# A nanobody against bacterial ThiS

ThiS is a small bacterial sulfur-carrier protein of thiamine biosynthesis. The site considered here spans part of its β-sheet, the adjoining loops, a short helix and the C-terminal tail. All structures and outcomes below are model predictions, and none has been tested by experiment.

Target sequence: MHLMVNGQEKELAAGSTVADLVADCGFRPGSVVVERNEEIVSGEAWRDVQLATDDVIEIVQFMGGGC

Starting nanobody: QVQLQESGGGLVQAGGSLTLSCAVSGLNPDILFFGWFRQAPGKEREFVAAIPRSGDETYYTDSVKGRFTISRDNAKNTVFLQMNSLKPEDTAVYYCAAIRLRRNRKSRFFYLEYYWGQGTQVTVSS

Computed backbone of the complex, before any changes:
Amino acid sequence: MHLMVNGQEKELAAGSTVADLVADCGFRPGSVVVERNEEIVSGEAWRDVQLATDDVIEIVQFMGGGC
Amino acid sequence: QVQLQESGGGLVQAGGSLTLSCAVSGLNPDILFFGWFRQAPGKEREFVAAIPRSGDETYYTDSVKGRFTISRDNAKNTVFLQMNSLKPEDTAVYYCAAIRLRRNRKSRFFYLEYYWGQGTQVTVSS
Repeated sequence: MHLMVNGQEKELAAGSTVADLVADCGFRPGSVVVERNEEIVSGEAWRDVQLATDDVIEIVQFMGGGC
Repeated sequence: QVQLQESGGGLVQAGGSLTLSCAVSGLNPDILFFGWFRQAPGKEREFVAAIPRSGDETYYTDSVKGRFTISRDNAKNTVFLQMNSLKPEDTAVYYCAAIRLRRNRKSRFFYLEYYWGQGTQVTVSS
């Protein structure tokens, strides 16, 4: 599936979650904030939130950049 | 004007505990998180912990997970960092921060903007 991550197109396997995306970018789970379609996704929900085609994802590290 | 004032720092023996407090005033609607950061001599300021302004999910850097707890008192606009099982490598100036979500005018991406306190020294002796 195709989605937007930090303004760039990214391809992930179908059924991937927010947790899978954070891991794919190489971030530690406790160090980033994730926004999906302009809504912040709680870290507890990352494993349960499935990504969809054309989702717009922003990942920002505390005191750092995103993916 | 967002203002933050830390307190509670000091000298403590390894294995000891301290509680840091941060009084926050002048909040605006764009402040979404509060956090604690630290800077050891000669090092870059690093993330320690964050808590959202609303909701209950907390964030920690790996080296403090299980030992430090961030919390807040909404009624008093006060943020706390409970530090347990302190180690000499926790020695640093600790900064409280209010964290604003900024979005580009075009809404293509967002970034975090920080409002800092003055810092409070924590020294852990071995």

Residues are numbered sequentially along each chain, without an antibody numbering scheme. Every edit was to the binder, and each round was compared with the parent, the best design up to that point. The starting nanobody could not be placed on ThiS with confidence.

## The binder's CDR loops

Round 1 combined Y59V in CDR2 with Y114A in CDR3, and the modelled interaction got weaker. Both edits exchanged a tyrosine ring for a small side chain. Neither parent nor variant had a reliable pose, so the loss could not be traced to a contact.

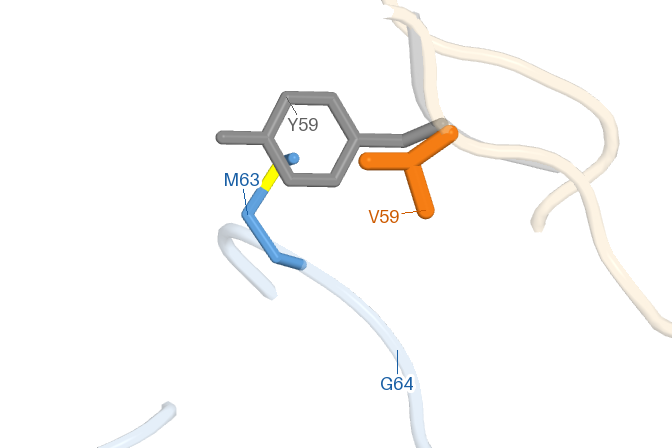
Y59V near target M63 and G64, with the old binder laid onto the new pose; in the close-ups, old side chains are gray, new ones orange and target residues blue. The close-ups each come from a single predicted structure, whose polar contacts are dashed; the text goes by what most predictions agree on, which may be fewer bonds.

Round 2 made A50I in CDR2 and F110W, L112W and Y114F in CDR3, which also weakened the modelled interaction. The first three edits added bulk and the fourth removed a hydroxyl. The extra hydrophobic surface did not settle the binder on the target.

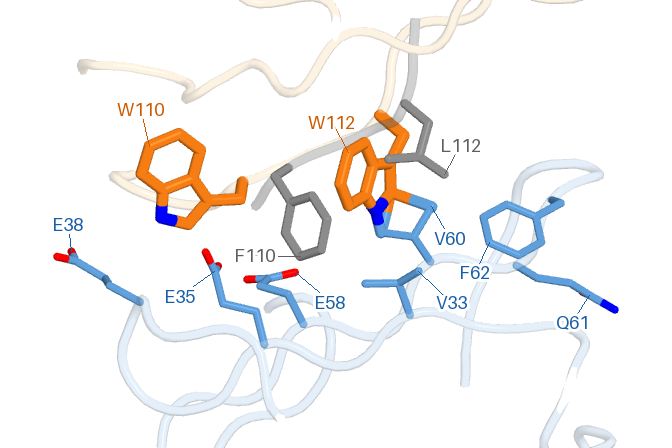
F110W and L112W with target V33, E35, E38, E58, V60, Q61 and F62.

In round 3, F109Y and F110Y gave a weaker modelled interaction. Each added a hydroxyl to a CDR3 ring, allowing hydrogen bonds in principle, but the placement stayed uncertain.

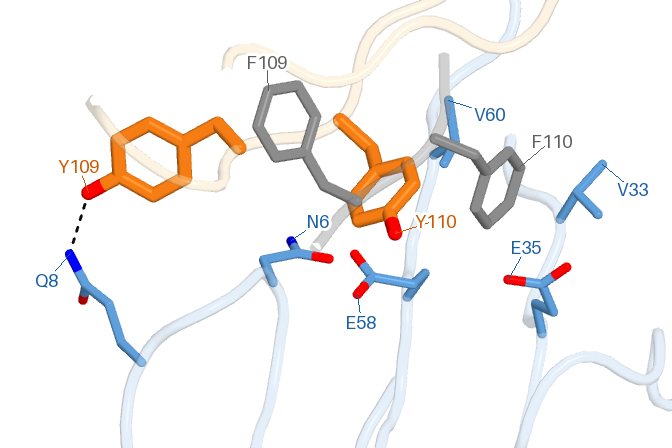
F109Y and F110Y with target N6, Q8, V33, E35, E58 and V60.

Round 4 brought together L32A, A50M, Y59H and F110Y, and the modelled interaction was weaker than the parent's. The edits touched all three CDRs, and without a dependable pose their effects could not be explained.

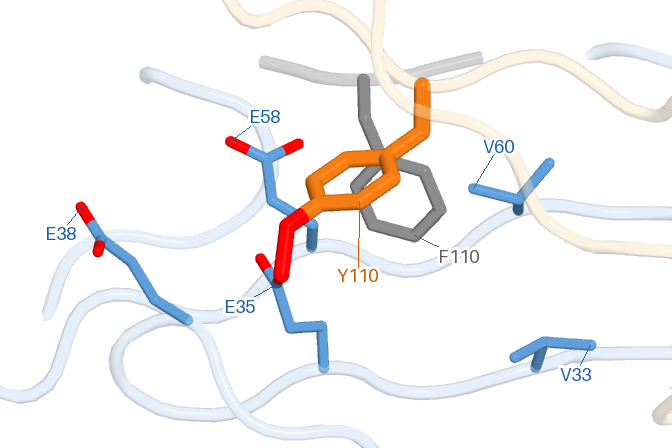
F110Y with target V33, E35, E38, E58 and V60.

With L32S, A50T, R108V and Y114W in round 5, the modelled interaction again weakened. The set added hydroxyls to CDR1 and CDR2, while CDR3 lost a positive charge and gained a larger ring. No trustworthy contacts emerged.

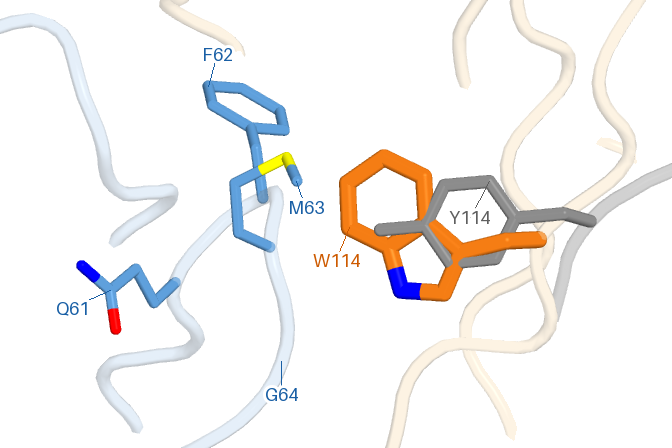
Y114W with target Q61, F62, M63 and G64.

Round 6 paired Y59A with F110Y and weakened the modelled interaction. The binder remained unplaced. Tyrosine at 110 had now appeared repeatedly in weaker variants, though always alongside other edits.

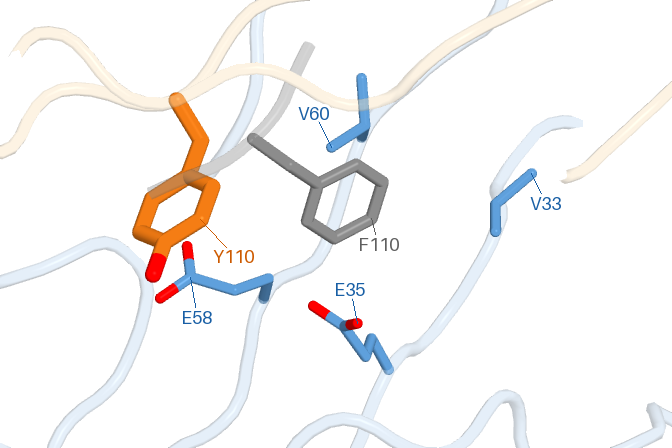
F110Y with target V33, E35, E58 and V60.

Round 7 tried F33Y in CDR1 and L112V in CDR3, and the modelled interaction got weaker. One ring became more polar and one aliphatic side chain shorter, with no clear pose to interpret. The starting nanobody remained the parent.

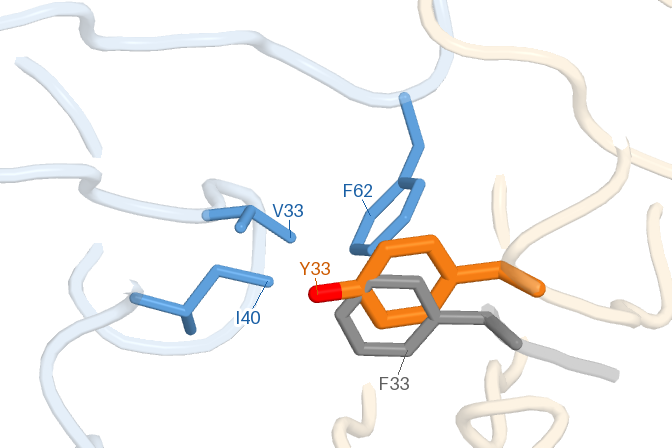
F33Y with target V33, I40 and F62.

## CDR2 and CDR3 along the target's sheet

Round 8 introduced F110K and L112F in CDR3, and the modelled interaction got stronger. A confident pose appeared for the first time. Binder K110 lay against target E35 and E58, formed salt bridges with E35 and E38, and made a backbone hydrogen bond to E58. Binder F112 rested on target V33, V60, Q61 and F62.

The target presents an acidic cluster beside a largely hydrophobic patch here. Lysine probably suited the cluster better than the uncharged rings tried earlier, while phenylalanine offered the patch a broad nonpolar face. The two contributions could not be separated, and both edits were carried forward.

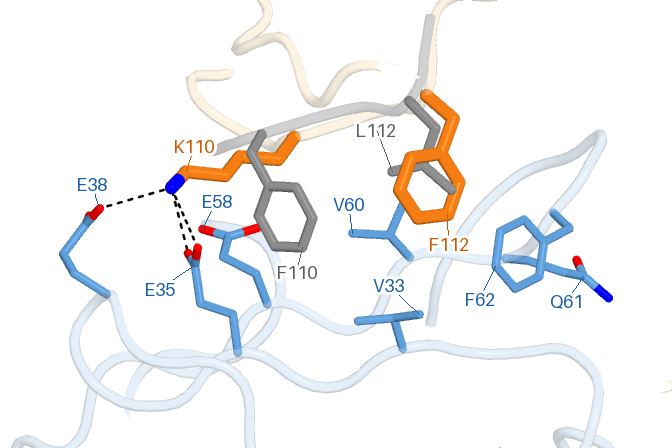
F110K and L112F with target V33, E35, E38, E58, V60, Q61 and F62.

In round 9, Y59E and Y111R made the modelled interaction much weaker. In the parent, binder Y59 had covered target G30, V33 and F62, whereas Y111 only grazed V60. The variant had no reliable pose. Replacing a ring with a carboxylate against nonpolar surface was the likelier cause, although the arginine could have contributed.

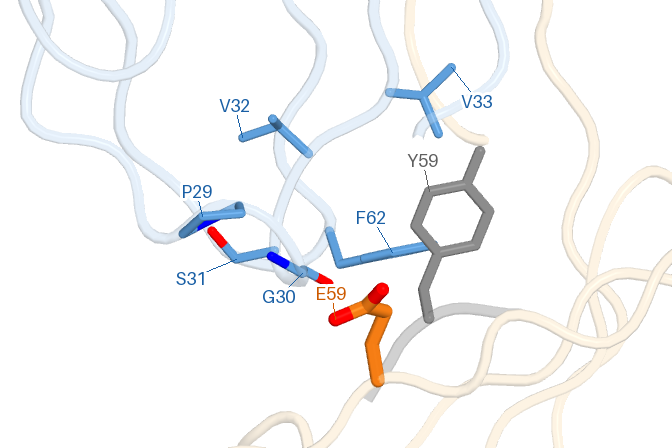
Y59E with target P29, G30, S31, V32, V33 and F62.

Round 10 made two conservative edits, E57D in CDR2 and F109L in CDR3, and the modelled interaction became much stronger. Binder E57 had touched target S42 and hydrogen-bonded to it and to the backbone of G43. The shorter D57 kept the S42 packing and the G43 bond, but lost the S42 hydrogen bond and sat near the like charge of target E44. Binder L109 lay against target N6, as F109 had.

Elsewhere, binder F33 gained contact with target I40, and K110 lost its salt bridge to E38. Smaller side chains may have let the binder seat better, but these mixed changes did not explain so large a gain. This variant became the parent.

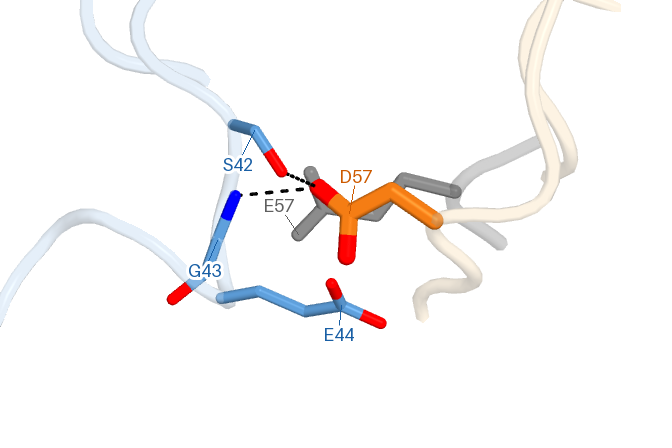
E57D with target S42, G43 and E44.

## The acidic cluster and its hydrophobic neighbours

Round 11 placed L101S and R103Q in CDR3, and the modelled interaction weakened sharply. Binder L101 had rested on target V60, and R103 had formed a salt bridge with target E58. Neither replacement held a steady contact, and binder F33 also lost target I40. Serine was probably too small and polar to cover the valine, and neutral glutamine could not supply an ion pair.

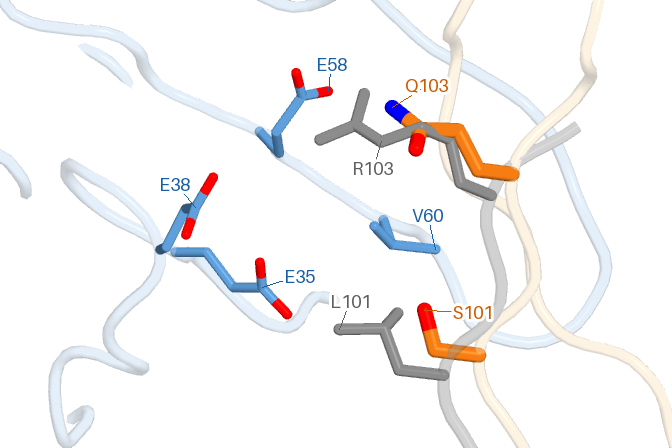
L101S and R103Q with target E35, E38, E58 and V60.

R105P and K110S followed in round 12, giving a weaker modelled interaction. Binder position 105 had no lasting target contact before or after. At 110, serine replaced the salt bridge to target E35 with a hydrogen bond, touched E58 and made a backbone hydrogen bond to it. Binder R103 switched its salt bridge from E58 to E35.

The pose therefore survived without the lysine, but a hydroxyl seemed an incomplete substitute for its charge. The proline may also have cost something by restricting the loop.

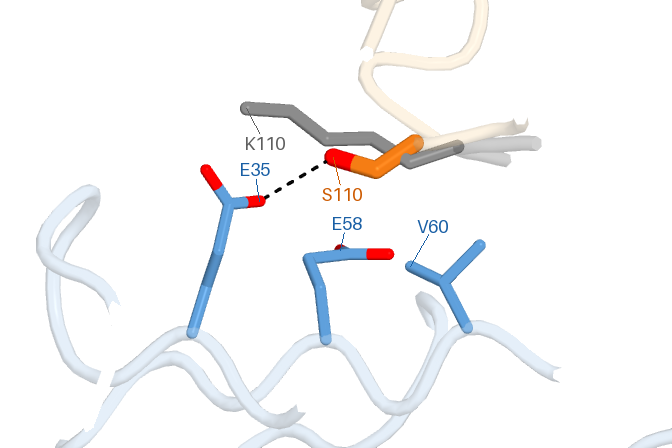
K110S with target E35, E58 and V60.

Round 13 combined F33M in CDR1 with I99W in CDR3, and the modelled interaction got much weaker. Binder F33 had lain across target V33, I40 and F62, with I99 also against F62. The variant could no longer be placed confidently. Both replacements were hydrophobic, which suggested that shape mattered too: methionine lacks a flat ring, and tryptophan may have crowded the space around target F62.

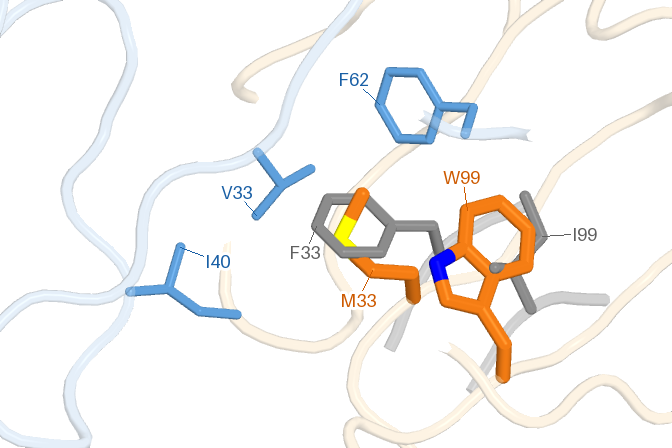
F33M and I99W with target V33, I40 and F62.

In round 14, D57Q, L101V, R103S and L109Y greatly weakened the modelled interaction. The parent had used these positions to reach target S42 and G43, V60, E58 and N6, respectively, and the variant had no dependable pose. Glutamine removed the like-charge pairing with target E44, but any benefit was outweighed. As in round 11, a shortened residue 101 and a neutral residue 103 came together, so neither could be blamed alone.

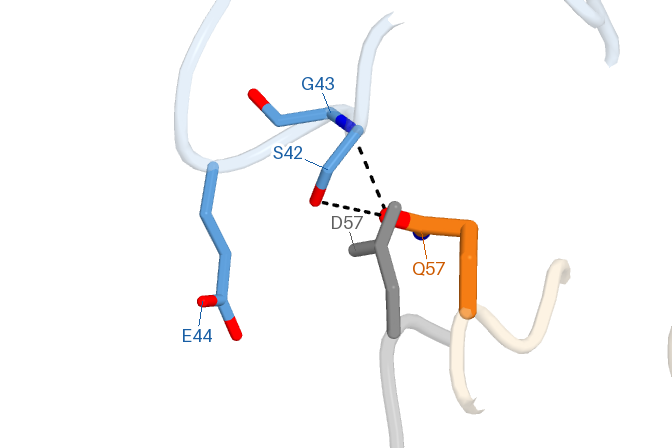
D57Q with target S42, G43 and E44.

Round 15 made K110R and F112Y, and the modelled interaction was far weaker. The pose became uncertain, leaving no support for the parent's salt bridge from K110 to target E35 or its packing of F112 on V33, V60, Q61 and F62. Arginine kept the charge but has a broader tip, and tyrosine kept the ring but added a hydroxyl beside nonpolar surface. Either could have spoiled a close fit.

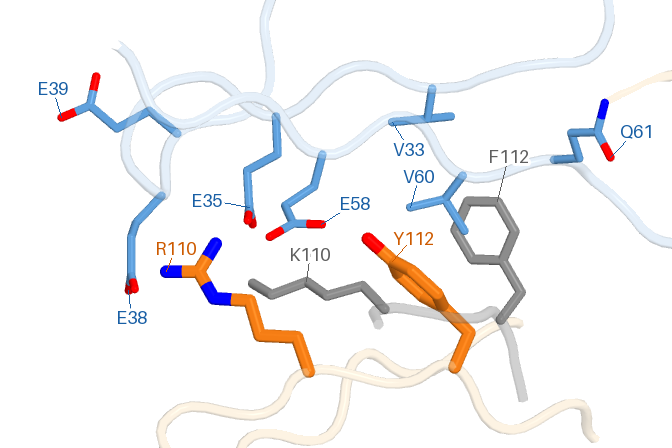
K110R and F112Y with target V33, E35, E38, E39, E58, V60 and Q61, the variant laid onto the parent's pose.

## The target's tail and the edges of the interface

Round 16 introduced Y59L, I99D, Y111W and Y114W, and the modelled interaction weakened greatly. Binder Y59 had covered target G30, V32, V33 and F62, I99 had touched F62, and Y111 had only brushed V60. Binder Y114 had rested on target M63 and hydrogen-bonded to its backbone.

No reliable pose remained. An aspartate beside the F62 ring was a plausible liability, as were the losses of the ring at 59 and the tyrosine at 114.

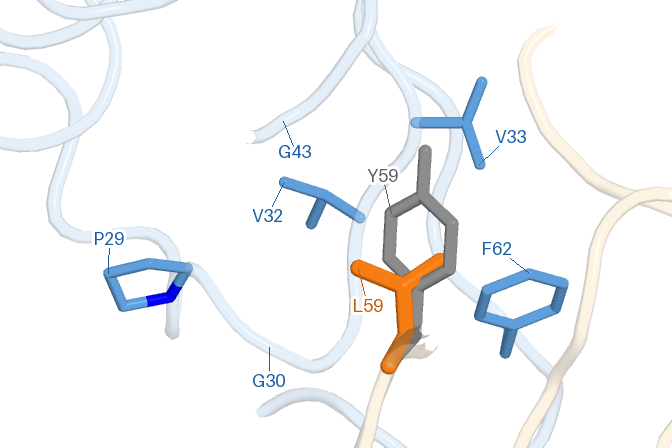
Y59L with target P29, G30, V32, V33, G43 and F62, the variant laid onto the parent's pose.

With D30G in CDR1 and R100A, N104D and S107T in CDR3, round 17 strengthened the modelled interaction. None of these positions held a steady target contact before or after, so direct contacts did not explain the gain. A change in loop shape or flexibility was possible. All four edits passed into the new parent.

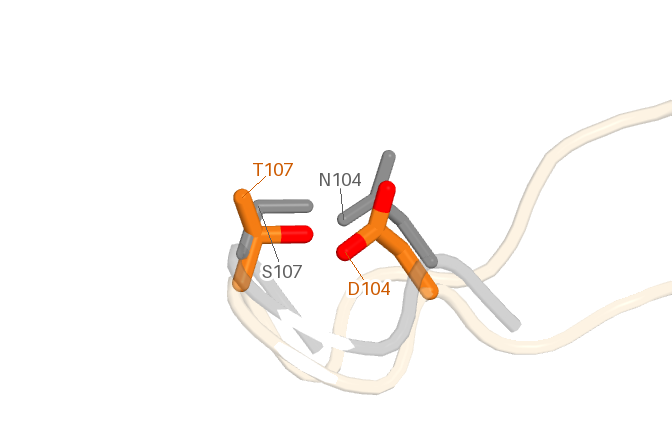
N104D and S107T, with no target residue close enough to be drawn.

Round 18 paired D57N with F112Y and made the modelled interaction much weaker. Binder D57 had touched target S42 and bonded to the G43 backbone, while F112 had covered V33, V60, Q61 and F62. The variant lost its confident placement. F112Y was shared with round 15, which cast suspicion on the added hydroxyl. However, asparagine is also a poorer hydrogen-bond acceptor than aspartate, and neither edit was tested alone.

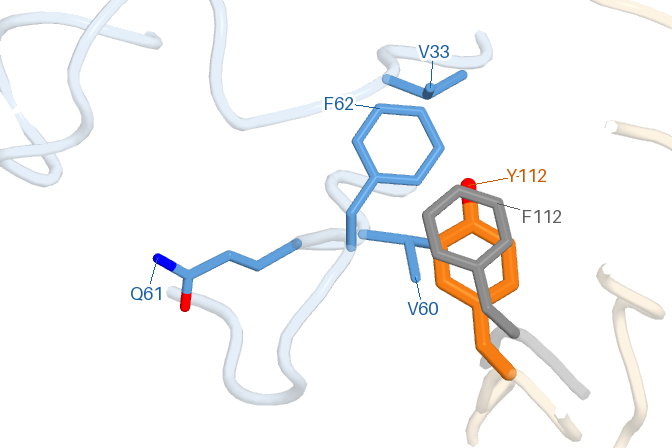
F112Y with target V33, V60, Q61 and F62.

Round 19 tried S54G in CDR2 and K106Y in CDR3, and the modelled interaction stayed about the same. Neither position engaged the target steadily in either design, which may explain the tolerance. The parent was kept.

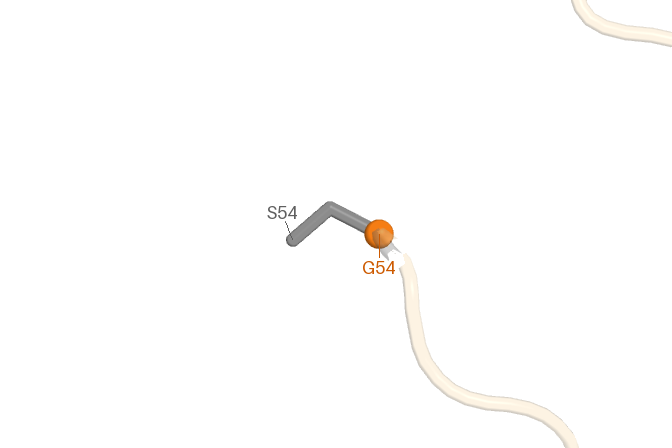
S54G, with no target residue close enough to be drawn.

## The assembled interface

The best design came from round 17 and carried D30G, E57D, R100A, N104D, S107T, F109L, F110K and L112F. Its modelled interaction was much stronger than that of the starting nanobody, although the predicted interface was only moderately confident.

Final nanobody: QVQLQESGGGLVQAGGSLTLSCAVSGLNPGILFFGWFRQAPGKEREFVAAIPRSGDDTYYTDSVKGRFTISRDNAKNTVFLQMNSLKPEDTAVYYCAAIALRRDRKTRLKYFEYYWGQGTQVTVSS

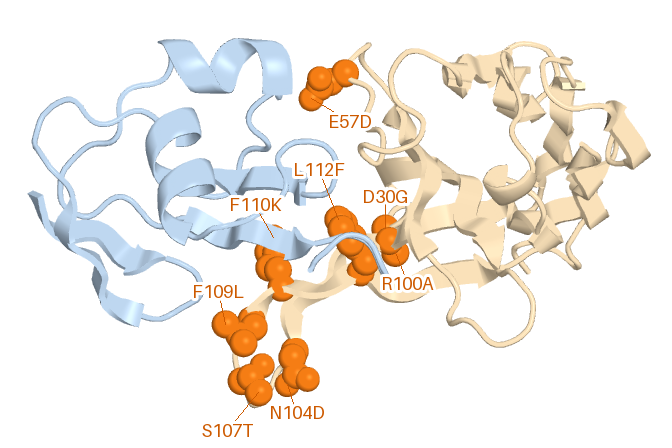
The whole final complex, with ThiS in pale blue, the binder in pale orange and the side chains that differ from the start as orange spheres.

## What ThiS asks of a binder

The predictions favor closely fitted hydrophobic cover over target V33, V60 and F62. Binder F112 spanned this patch, supported by F33 on V33 and I40, Y59 on G30, V32, V33 and F62, A50 and I99 on F62, and L101 on V60. That points to rings at 33, 59 and 112 and medium-sized aliphatic side chains at 99 and 101.

They also favor positive charge facing the acidic cluster. In the final model, binder K110 formed salt bridges with target E35 and E38, and R103 with E38 and E58. At the margins, the preferred design had a short acid at 57 to bond with the target's G43 backbone, leucine at 109 against N6, and tyrosine at 114 to meet M63.

The unedited framework contributed too. Binder F37, F47 and W116 gathered around the target's tail, F47 and Y60 made backbone hydrogen bonds with target M63 and G30, and binder D62 paired with target R28.

The predictions argue against adding charge, hydroxyls or excess bulk over the hydrophobic patch, and against neutralizing binder positions 103 and 110. Even conservative swaps at contact positions could accompany a lost pose, whereas several loop positions without contacts accepted change. Because every round combined edits, these preferences for single residues remain inferences.